Redesigning a Small Binder for the Strand Edge of a PKD Domain

The target was a PKD domain-containing protein from Angustibacter, and the sequence below may be only one domain of it. The site set a mixed problem. One part was an exposed strand, R143 to E150, where arginines alternate with small or hydrophobic residues and the backbone is open to pairing. Beside it lay a greasy patch of P24, V28, L30 and L33, bordered by Y36 and Y90. A binder had to pair with the strand, cover the patch and leave no polar group stranded. The structures and the binding changes described here are a computational model's predictions, not observations.

Target sequence: MTRALVQRAFRELHFAHPQVHVQPEGNVTLVNLPTYYEVRWPTAGFQPGEVATVRLLGRTVRVRPRAVSYTYRFGDGSRLGPTSDAGGPYPTGRVRHTYERTGDLPVSIEATYTGDYQLGGGNWEPIDVSVPITGDAVTVEVRQARARLEAASR

The starting design was an 82-residue minibinder. Its strand, R55 to E59, paired backbone to backbone with target residues R146 to E150, while P61, A63 and I64 covered the greasy patch and R67 reached toward Y36 and Y90.

Starting design: METFEETTSSGRPVTVTRDGDRLTIVVDLFDAAADLDEPDPDTALPSDLPGEADRLVVELPVAIVDRLPDFLAEPAIAALRR

This is the structural model for those sequences.
Amino acid sequence: MTRALVQRAFRELHFAHPQVHVQPEGNVTLVNLPTYYEVRWPTAGFQPGEVATVRLLGRTVRVRPRAVSYTYRFGDGSRLGPTSDAGGPYPTGRVRHTYERTGDLPVSIEATYTGDYQLGGGNWEPIDVSVPITGDAVTVEVRQARARLEAASR
Amino acid sequence: METFEETTSSGRPVTVTRDGDRLTIVVDLFDAAADLDEPDPDTALPSDLPGEADRLVVELPVAIVDRLPDFLAEPAIAALRR
Repeated sequence: MTRALVQRAFRELHFAHPQVHVQPEGNVTLVNLPTYYEVRWPTAGFQPGEVATVRLLGRTVRVRPRAVSYTYRFGDGSRLGPTSDAGGPYPTGRVRHTYERTGDLPVSIEATYTGDYQLGGGNWEPIDVSVPITGDAVTVEVRQARARLEAASR
Repeated sequence: METFEETTSSGRPVTVTRDGDRLTIVVDLFDAAADLDEPDPDTALPSDLPGEADRLVVELPVAIVDRLPDFLAEPAIAALRR
């Protein structure tokens, strides 16, 4: 069993695609308001830490994915990453973006997977390849608040 | 469309109007300049009126109400719970 054969099987694994979670909830934000982003994992595909079992040359190989970095594409041409920060909720999350123009913008996250493998109940060994997986984009609606001062009617 | 009357924690009267996913908040002012958020530059301050400005009007999507400064957010959220 060669490392190269395990690496090929890893590249073909059906990984979970990272989903974008946005705050404010409902994916509506404002110009000049920090928007908070967080990685969420769907049940489809192999998530980070979820062991996959494959058969290679009559042997059982167990594969354990890990997400090692993220790249956030904010839809306005800007990005953050590669970073190990999976984000978090308002107000403590560190993955934040402030938009300067209104619009309906596609936001996506790319996760880079690596992992470990195990042959026949032996030790876990690093696979030493990276697989970038881009999740589906979500639409973030960037709007503007309006504020004005008025004199009351007499 | 629904209109609610509320009060800030400092006692200012607030009118909150919800129309679908849009929110309009009207706050009575007396010496409220220090309480104001950064106003929309498209709206001129009424500096040439006799006396002072009487109220602040803020319009925004309902979805982001809890990201407003507290003096706007608290009465708006209270109104939306009704």

1. The first design carried L29F. L29 sat in a binder loop and only grazed target L149. The L29F variant was predicted to be a weaker binder than the current lead, here the starting design, which was kept. The model did not place F29 confidently, so no new contacts can be read. Phenylalanine is larger than leucine, and the loop may have had no room for it.

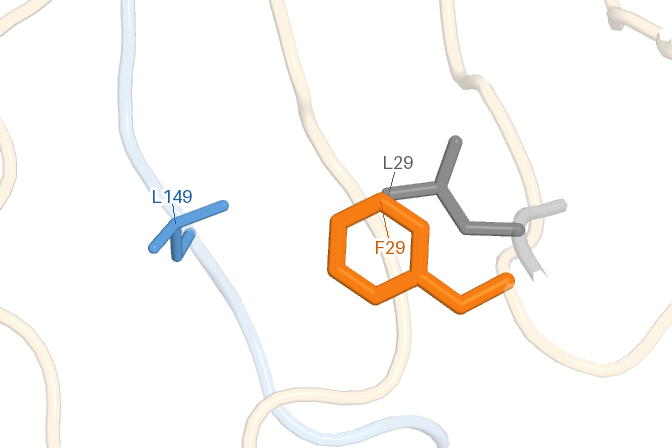
Close-up of L29F near target L149, with the old side chain in gray, the new one in orange and the target residue in blue. These views use one predicted model apiece and draw its polar contacts as dashes; only those that persist from model to model count as bonds in the text.

2. The second design carried D40F, in a loop where D40 had no lasting contact with the target. By the model's reckoning, the D40F variant was a weaker binder than the current lead, which stayed in place. F40 had no reliable position. One possible reason is the loss of a negative charge near an arginine-rich strand, though no contact demonstrates it.

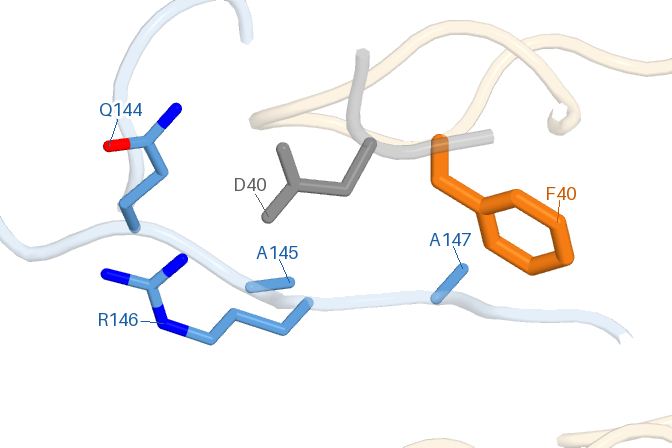
Close-up of D40F, laid onto the earlier design's pose, with target residues Q144, A145, R146 and A147.

3. The third design tried D40L at the same loop position, again replacing an aspartate that held no steady contact. This binder carrying D40L was computed to underperform the current lead, and it was set aside. L40 was not confidently placed either. Leucine also lacks the aspartate's charge, so the same tentative explanation fits.

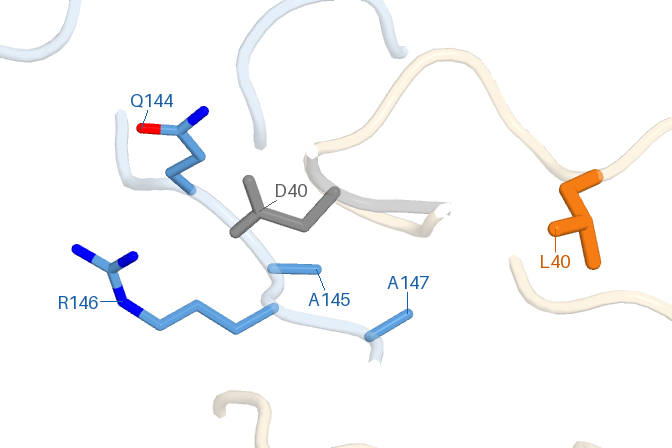
Close-up of D40L, laid onto the earlier design's pose, with target residues Q144, A145, R146 and A147.

4. The fourth design carried R67N. R67, in a loop, lay against target L33, Y36 and Y90, and its side chain hydrogen-bonded to the backbone of P34. The R67N variant was predicted to be a weaker binder than the current lead, which was retained. The model gave no dependable position for N67. Asparagine is polar but much shorter than arginine, so it probably could not span the same surface.

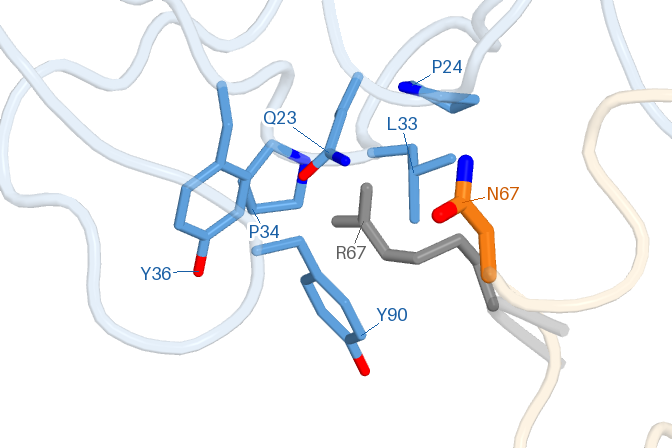
Close-up of R67N, laid onto the earlier design's pose, with target residues Q23, P24, L33, P34, Y36 and Y90.

5. The fifth design combined four replacements: R22T, A53G, I64V and D70Q. R22 and D70 had no steady target contact, A53 lay against L149, and I64 covered P24 and L30. By the model's reckoning, the combined variant was a stronger binder than the current lead, and it became the new lead. V64 now reached V28 as well as P24 and L30, Q70 touched Y90 and hydrogen-bonded to it through its backbone, and G53 made only light contact. The pose also shifted: L49 met A147, and P50 and E52 formed backbone hydrogen bonds with L149, while D54 and R55 lost some packing. The gain cannot be assigned to any one replacement.

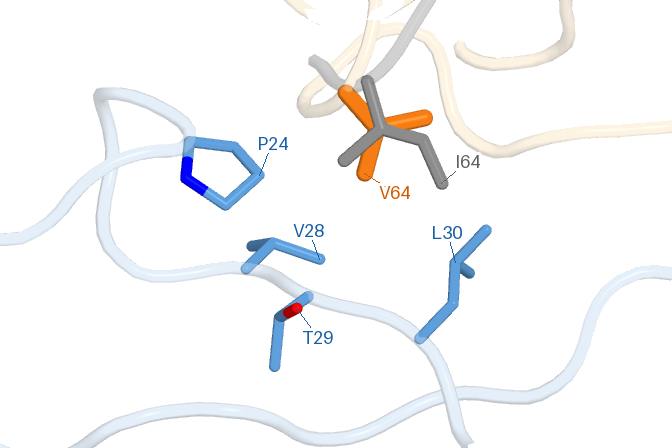
Close-up of I64V, with target residues P24, V28, T29 and L30.

6. The sixth design combined E52M, L56Y, V58D and D66Y. E52 made backbone hydrogen bonds with L149 and A151, L56 lay against L149, V58 brushed R146 and A147, and D66 brushed E25 and Y90. This binder carrying all four was computed to underperform the current lead by a wide margin, and it was not carried forward. None of the new side chains was placed with confidence, and the group does not show which replacement did the harm.

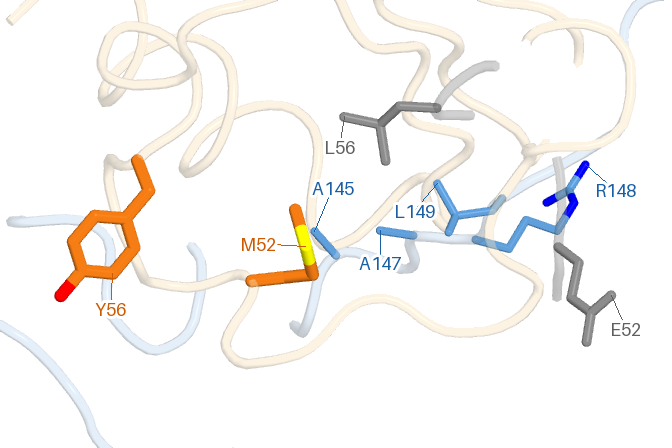
Close-up of L56Y and E52M, laid onto the earlier design's pose, with target residues A145, A147, R148 and L149.

7. The seventh design carried V57G, in the middle of the pairing strand. V57 shared backbone hydrogen bonds with R148 and rested its side chain on R148 and E150. The V57G variant was predicted to be a weaker binder than the current lead, which was kept. G57 had no trustworthy position. Glycine has no side chain to replace valine's packing, which is a likely part of the cost.

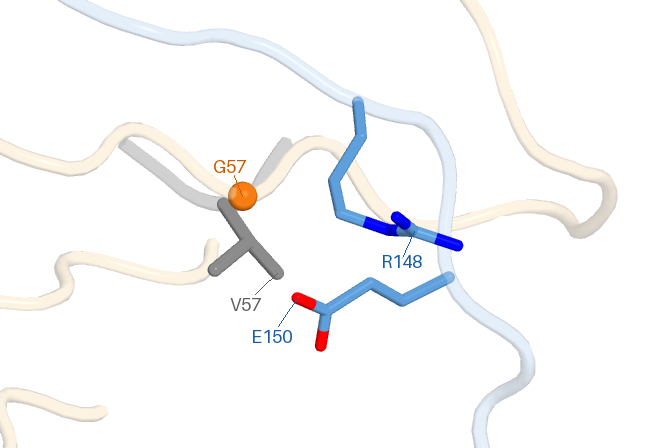
Close-up of V57G, with target residues R148 and E150.

8. The eighth design carried Q70R, on the second helix, where Q70 touched Y90 and hydrogen-bonded to it through its backbone. By the model's reckoning, the Q70R variant was a stronger binder than the current lead, and it took over as lead. The contacts do not explain this: R70 held no steady target contact, the D54 side chain lost its hydrogen bond to the backbone of A152, and L60 lost its contact with A145.

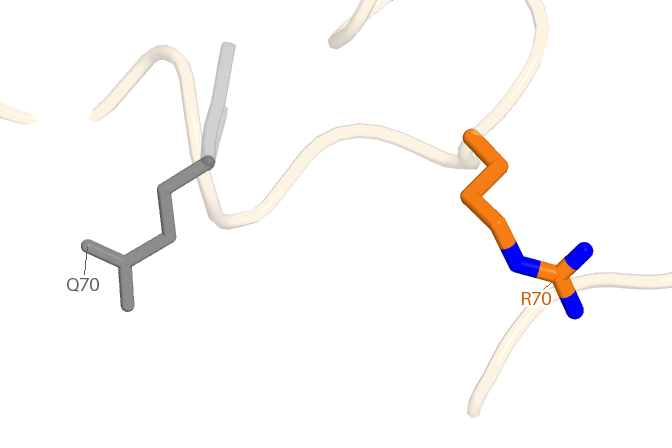
Close-up of Q70R, with the old binder laid onto the new pose and no target residue close enough to be drawn.

9. The ninth design carried A44L, in a loop where A44 lightly touched L30 and L33. This binder carrying A44L was computed to underperform the current lead, which was retained. L44 did settle against L33, and L36 gained contact with L149. The added greasy contacts therefore do not account for the result, though leucine's extra bulk may have carried a cost that they do not show.

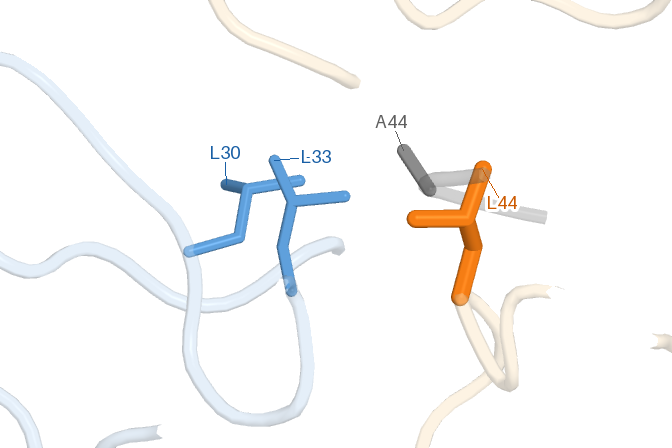
Close-up of A44L, with target residues L30 and L33.

10. The tenth design combined P50M, V57Q, P61E and R67M. P50 lay against R148 and paired through its backbone with L149; V57 paired with R148 and covered R148 and E150; P61 sat on V28, L30 and R143; R67 held L33, Y36, Y90 and the backbone of P34. The combined variant was predicted to be a far weaker binder than the current lead, which remained unchanged. None of the four new residues was confidently positioned. With four contact residues altered at once, the loss cannot be divided among them.

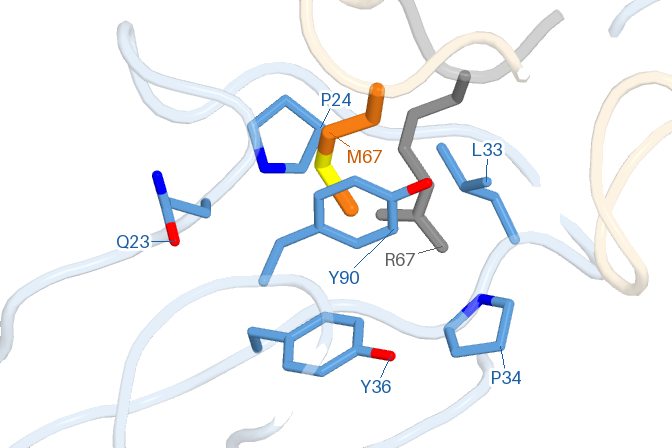
Close-up of R67M, with target residues Q23, P24, L33, P34, Y36 and Y90.

11. The eleventh design returned to the strand with V57Y, replacing the valine that paired with R148 and packed against R148 and E150. By the model's reckoning, the V57Y variant was a much weaker binder than the current lead, and it was dropped. Y57 kept the backbone pairing and the contact with R148 but lost E150, while L60 gained A145. The larger aromatic ring probably suited this place less well than compact valine.

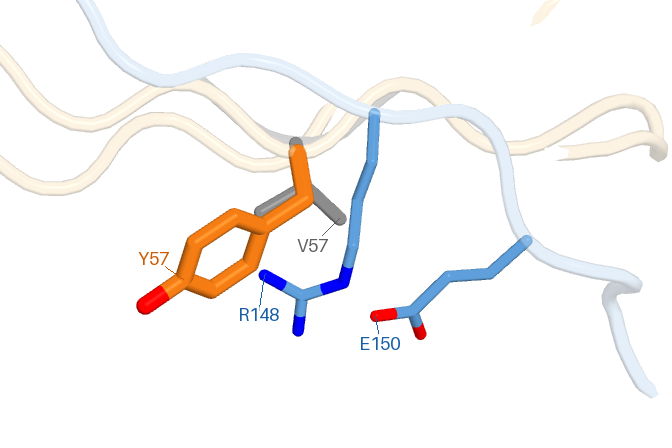
Close-up of V57Y, with target residues R148 and E150.

12. The twelfth design carried R67V, at the arginine that touched L33, Y36 and Y90 and hydrogen-bonded to the backbone of P34. This binder carrying R67V was computed to underperform the current lead badly, so the lead stood. V67 touched P24, L33 and Y90, but the contact with Y36 and the hydrogen bond were gone, and P61 lost V28. Valine's side chain cannot form a hydrogen bond, which probably contributed.

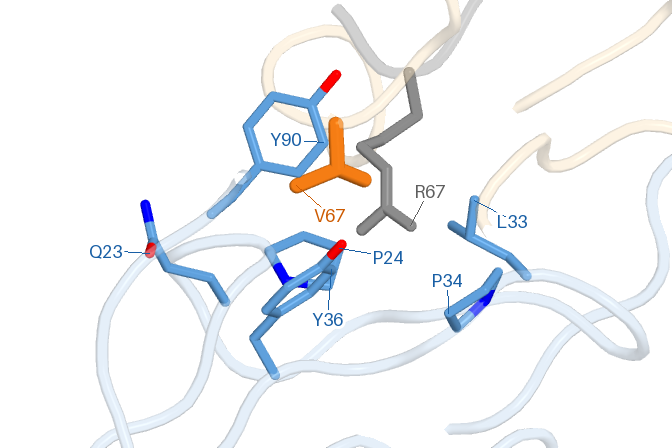
Close-up of R67V, with target residues Q23, P24, L33, P34, Y36 and Y90.

13. The thirteenth design combined A44V, E52G, E59M and P61L. A44 lightly touched L30 and L33, E52 paired through its backbone with L149 and A151, E59 did the same with R146, and P61 covered V28, L30 and R143. The combined variant was predicted to be a far weaker binder than the current lead, which was kept. No new side chain had a confident position, and the separate contributions remain unknown.

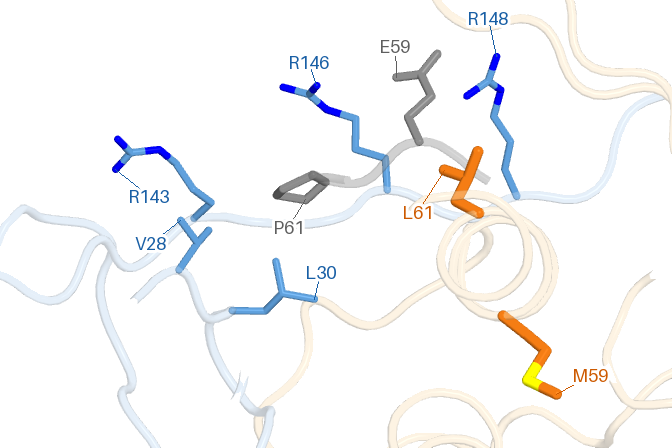
Close-up of P61L and E59M, laid onto the earlier design's pose, with target residues V28, L30, R143, R146 and R148.

14. The fourteenth design carried V64F, in the loop where V64 nestled against P24, L30 and L33. By the model's reckoning, the V64F variant was a much weaker binder than the current lead, and it was discarded. F64 could not be placed reliably. Its ring is much larger than valine's side chain and may have been too big for the space.

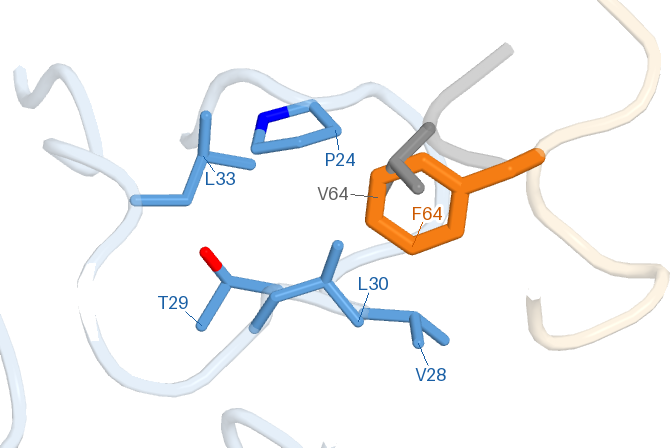
Close-up of V64F, with target residues P24, V28, T29, L30 and L33.

15. The fifteenth design carried D54H, at a loop residue that paired through its backbone with E150. This binder carrying D54H was computed to underperform the current lead by a large margin, and the lead was unchanged. H54 touched L149 and E150 but lost the pairing. F30 and D31 gained contacts with R154, and F30 also met A152, while L49 lost A147 and L149 and P50 lost R148. The bulkier histidine may have disturbed these neighbors.

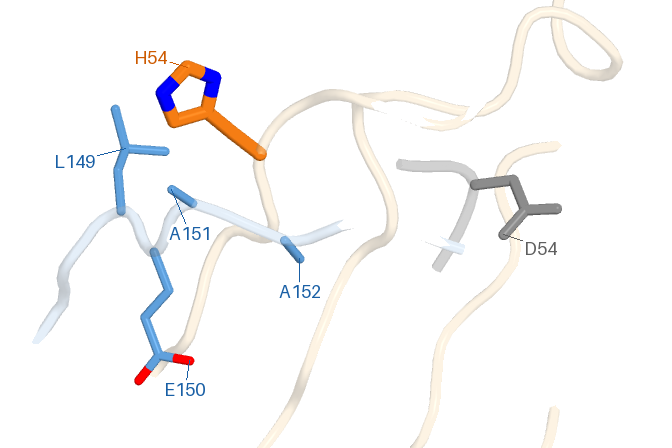
Close-up of D54H, with the old binder laid onto the new pose and target residues L149, E150, A151 and A152.

16. The sixteenth design carried T43S, in a loop where T43 made slight contact with L33. The T43S variant was predicted to be a stronger binder than the current lead, and it became the lead. S43 touched L33 just as lightly. The visible gains were elsewhere: P46 met A145 and R146, and L60 met A145. Those contacts may have helped, but the replacement's own contact does not explain the result.

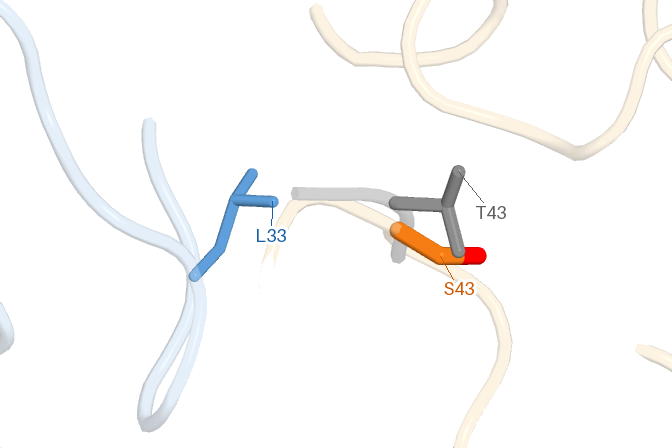
Close-up of T43S, with target residue L33.

17. The seventeenth design carried V64L, at the valine resting on P24, L30 and L33. By the model's reckoning, the V64L variant was a much weaker binder than the current lead, which was retained. L64 kept P24 and L30 but lost L33, and R67 exchanged Y36 for P24. Leucine's longer side chain probably fitted this spot less well than valine's.

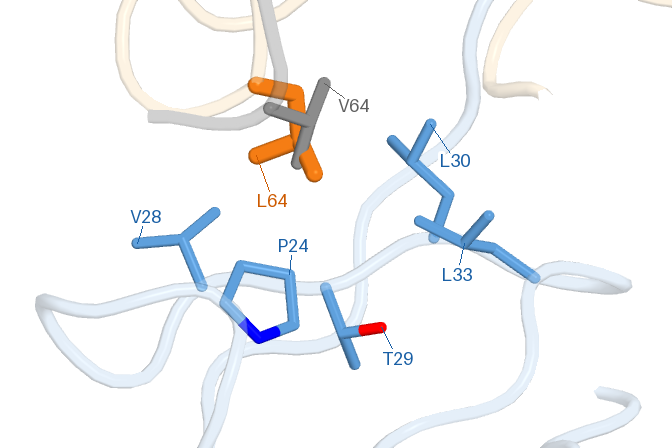
Close-up of V64L, with target residues P24, V28, T29, L30 and L33.

18. The eighteenth design carried D54N, where D54 now made only light contact with E150. This binder carrying D54N was computed to match the current lead, so the lead was left as it was. N54 formed backbone hydrogen bonds with E150, yet no gain was predicted. Asparagine is close to aspartate in size, which may be why the exchange was tolerated.

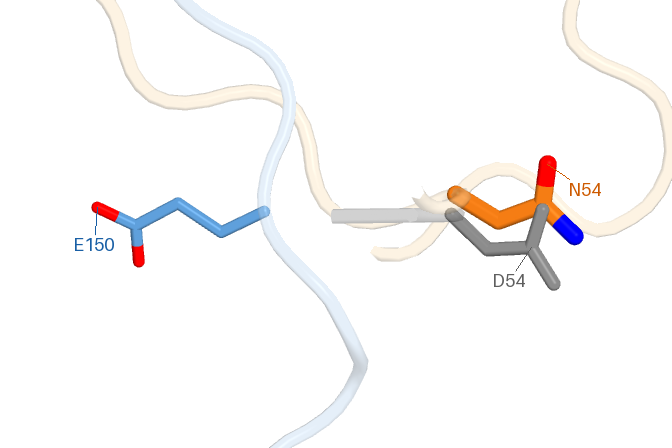
Close-up of D54N, with target residue E150.

19. The nineteenth design combined L49W, P50W, E52V and G53K. L49 lay against A147 and L149, P50 touched R148 and paired with L149, E52 paired through its backbone with L149, E150 and A151, and G53 lightly touched L149, E150 and A151. The combined variant was predicted to be a far weaker binder than the current lead, and it was not adopted. W49, W50 and V52 held no steady contact, though K53 paired through its backbone with A152 and E59 formed a salt bridge with R148. The pose shifted, and D42 lost Y36 while P46 lost A145 and R146. The group as a whole disrupted this loop, but no single replacement can be blamed.

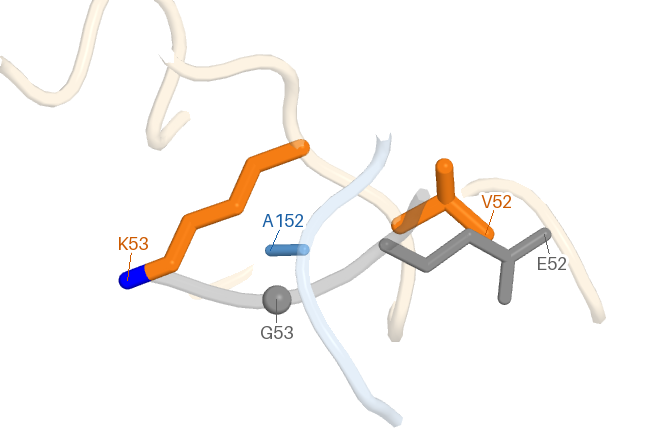
Close-up of G53K and E52V, with the old binder laid onto the new pose and target residue A152.

The best design overall was therefore the one that introduced T43S. It differed from the starting design by R22T, T43S, A53G, I64V and D70R, and it was predicted to bind far better than that start.

Final design: METFEETTSSGRPVTVTRDGDTLTIVVDLFDAAADLDEPDPDSALPSDLPGEGDRLVVELPVAVVDRLPRFLAEPAIAALRR

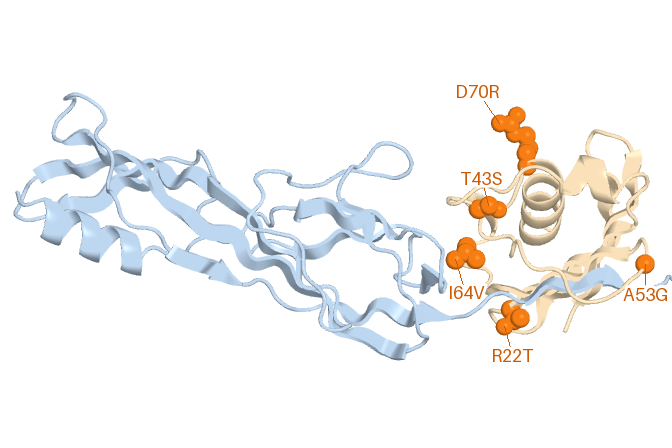
The whole final complex, with the target in pale blue, the binder in pale orange and the side chains that differ from the start as orange spheres.

What this target wants from a binder, as far as the predictions go, is a paired strand flanked by compact greasy contacts and one long polar arm. On the strand, R55, V57 and E59 paired with the target's E150, R148 and R146. Position 57 favored valine: glycine was predicted to be worse and tyrosine far worse, even though tyrosine kept the pairing. Just before the strand, L49, P50 and E52 met the target from A147 to A151. Every replacement there came within a losing group, so keeping them is prudent rather than proven.

Over the greasy patch, position 64 favored valine, with leucine and phenylalanine each far worse alone. The earlier exchange of isoleucine for valine was part of a winning group, so its own effect is unknown. P61 covered V28, L30 and R143, but it too was changed only in groups. Position 67 favored arginine, which combines reach with a hydrogen bond to the backbone of P34. Asparagine and valine each lost when tried alone.

At the edges, position 54 accepted aspartate or asparagine but not histidine, and aspartate was favored at position 40 over phenylalanine or leucine. Serine at 43 and arginine at 70 were favored for reasons the contacts do not reveal. The predictions advise against adding bulk at positions 29, 44, 57 and 64, and against judging a replacement by its new contacts alone: A44L gained some and was still predicted to lose, while Q70R lost some and was predicted to win.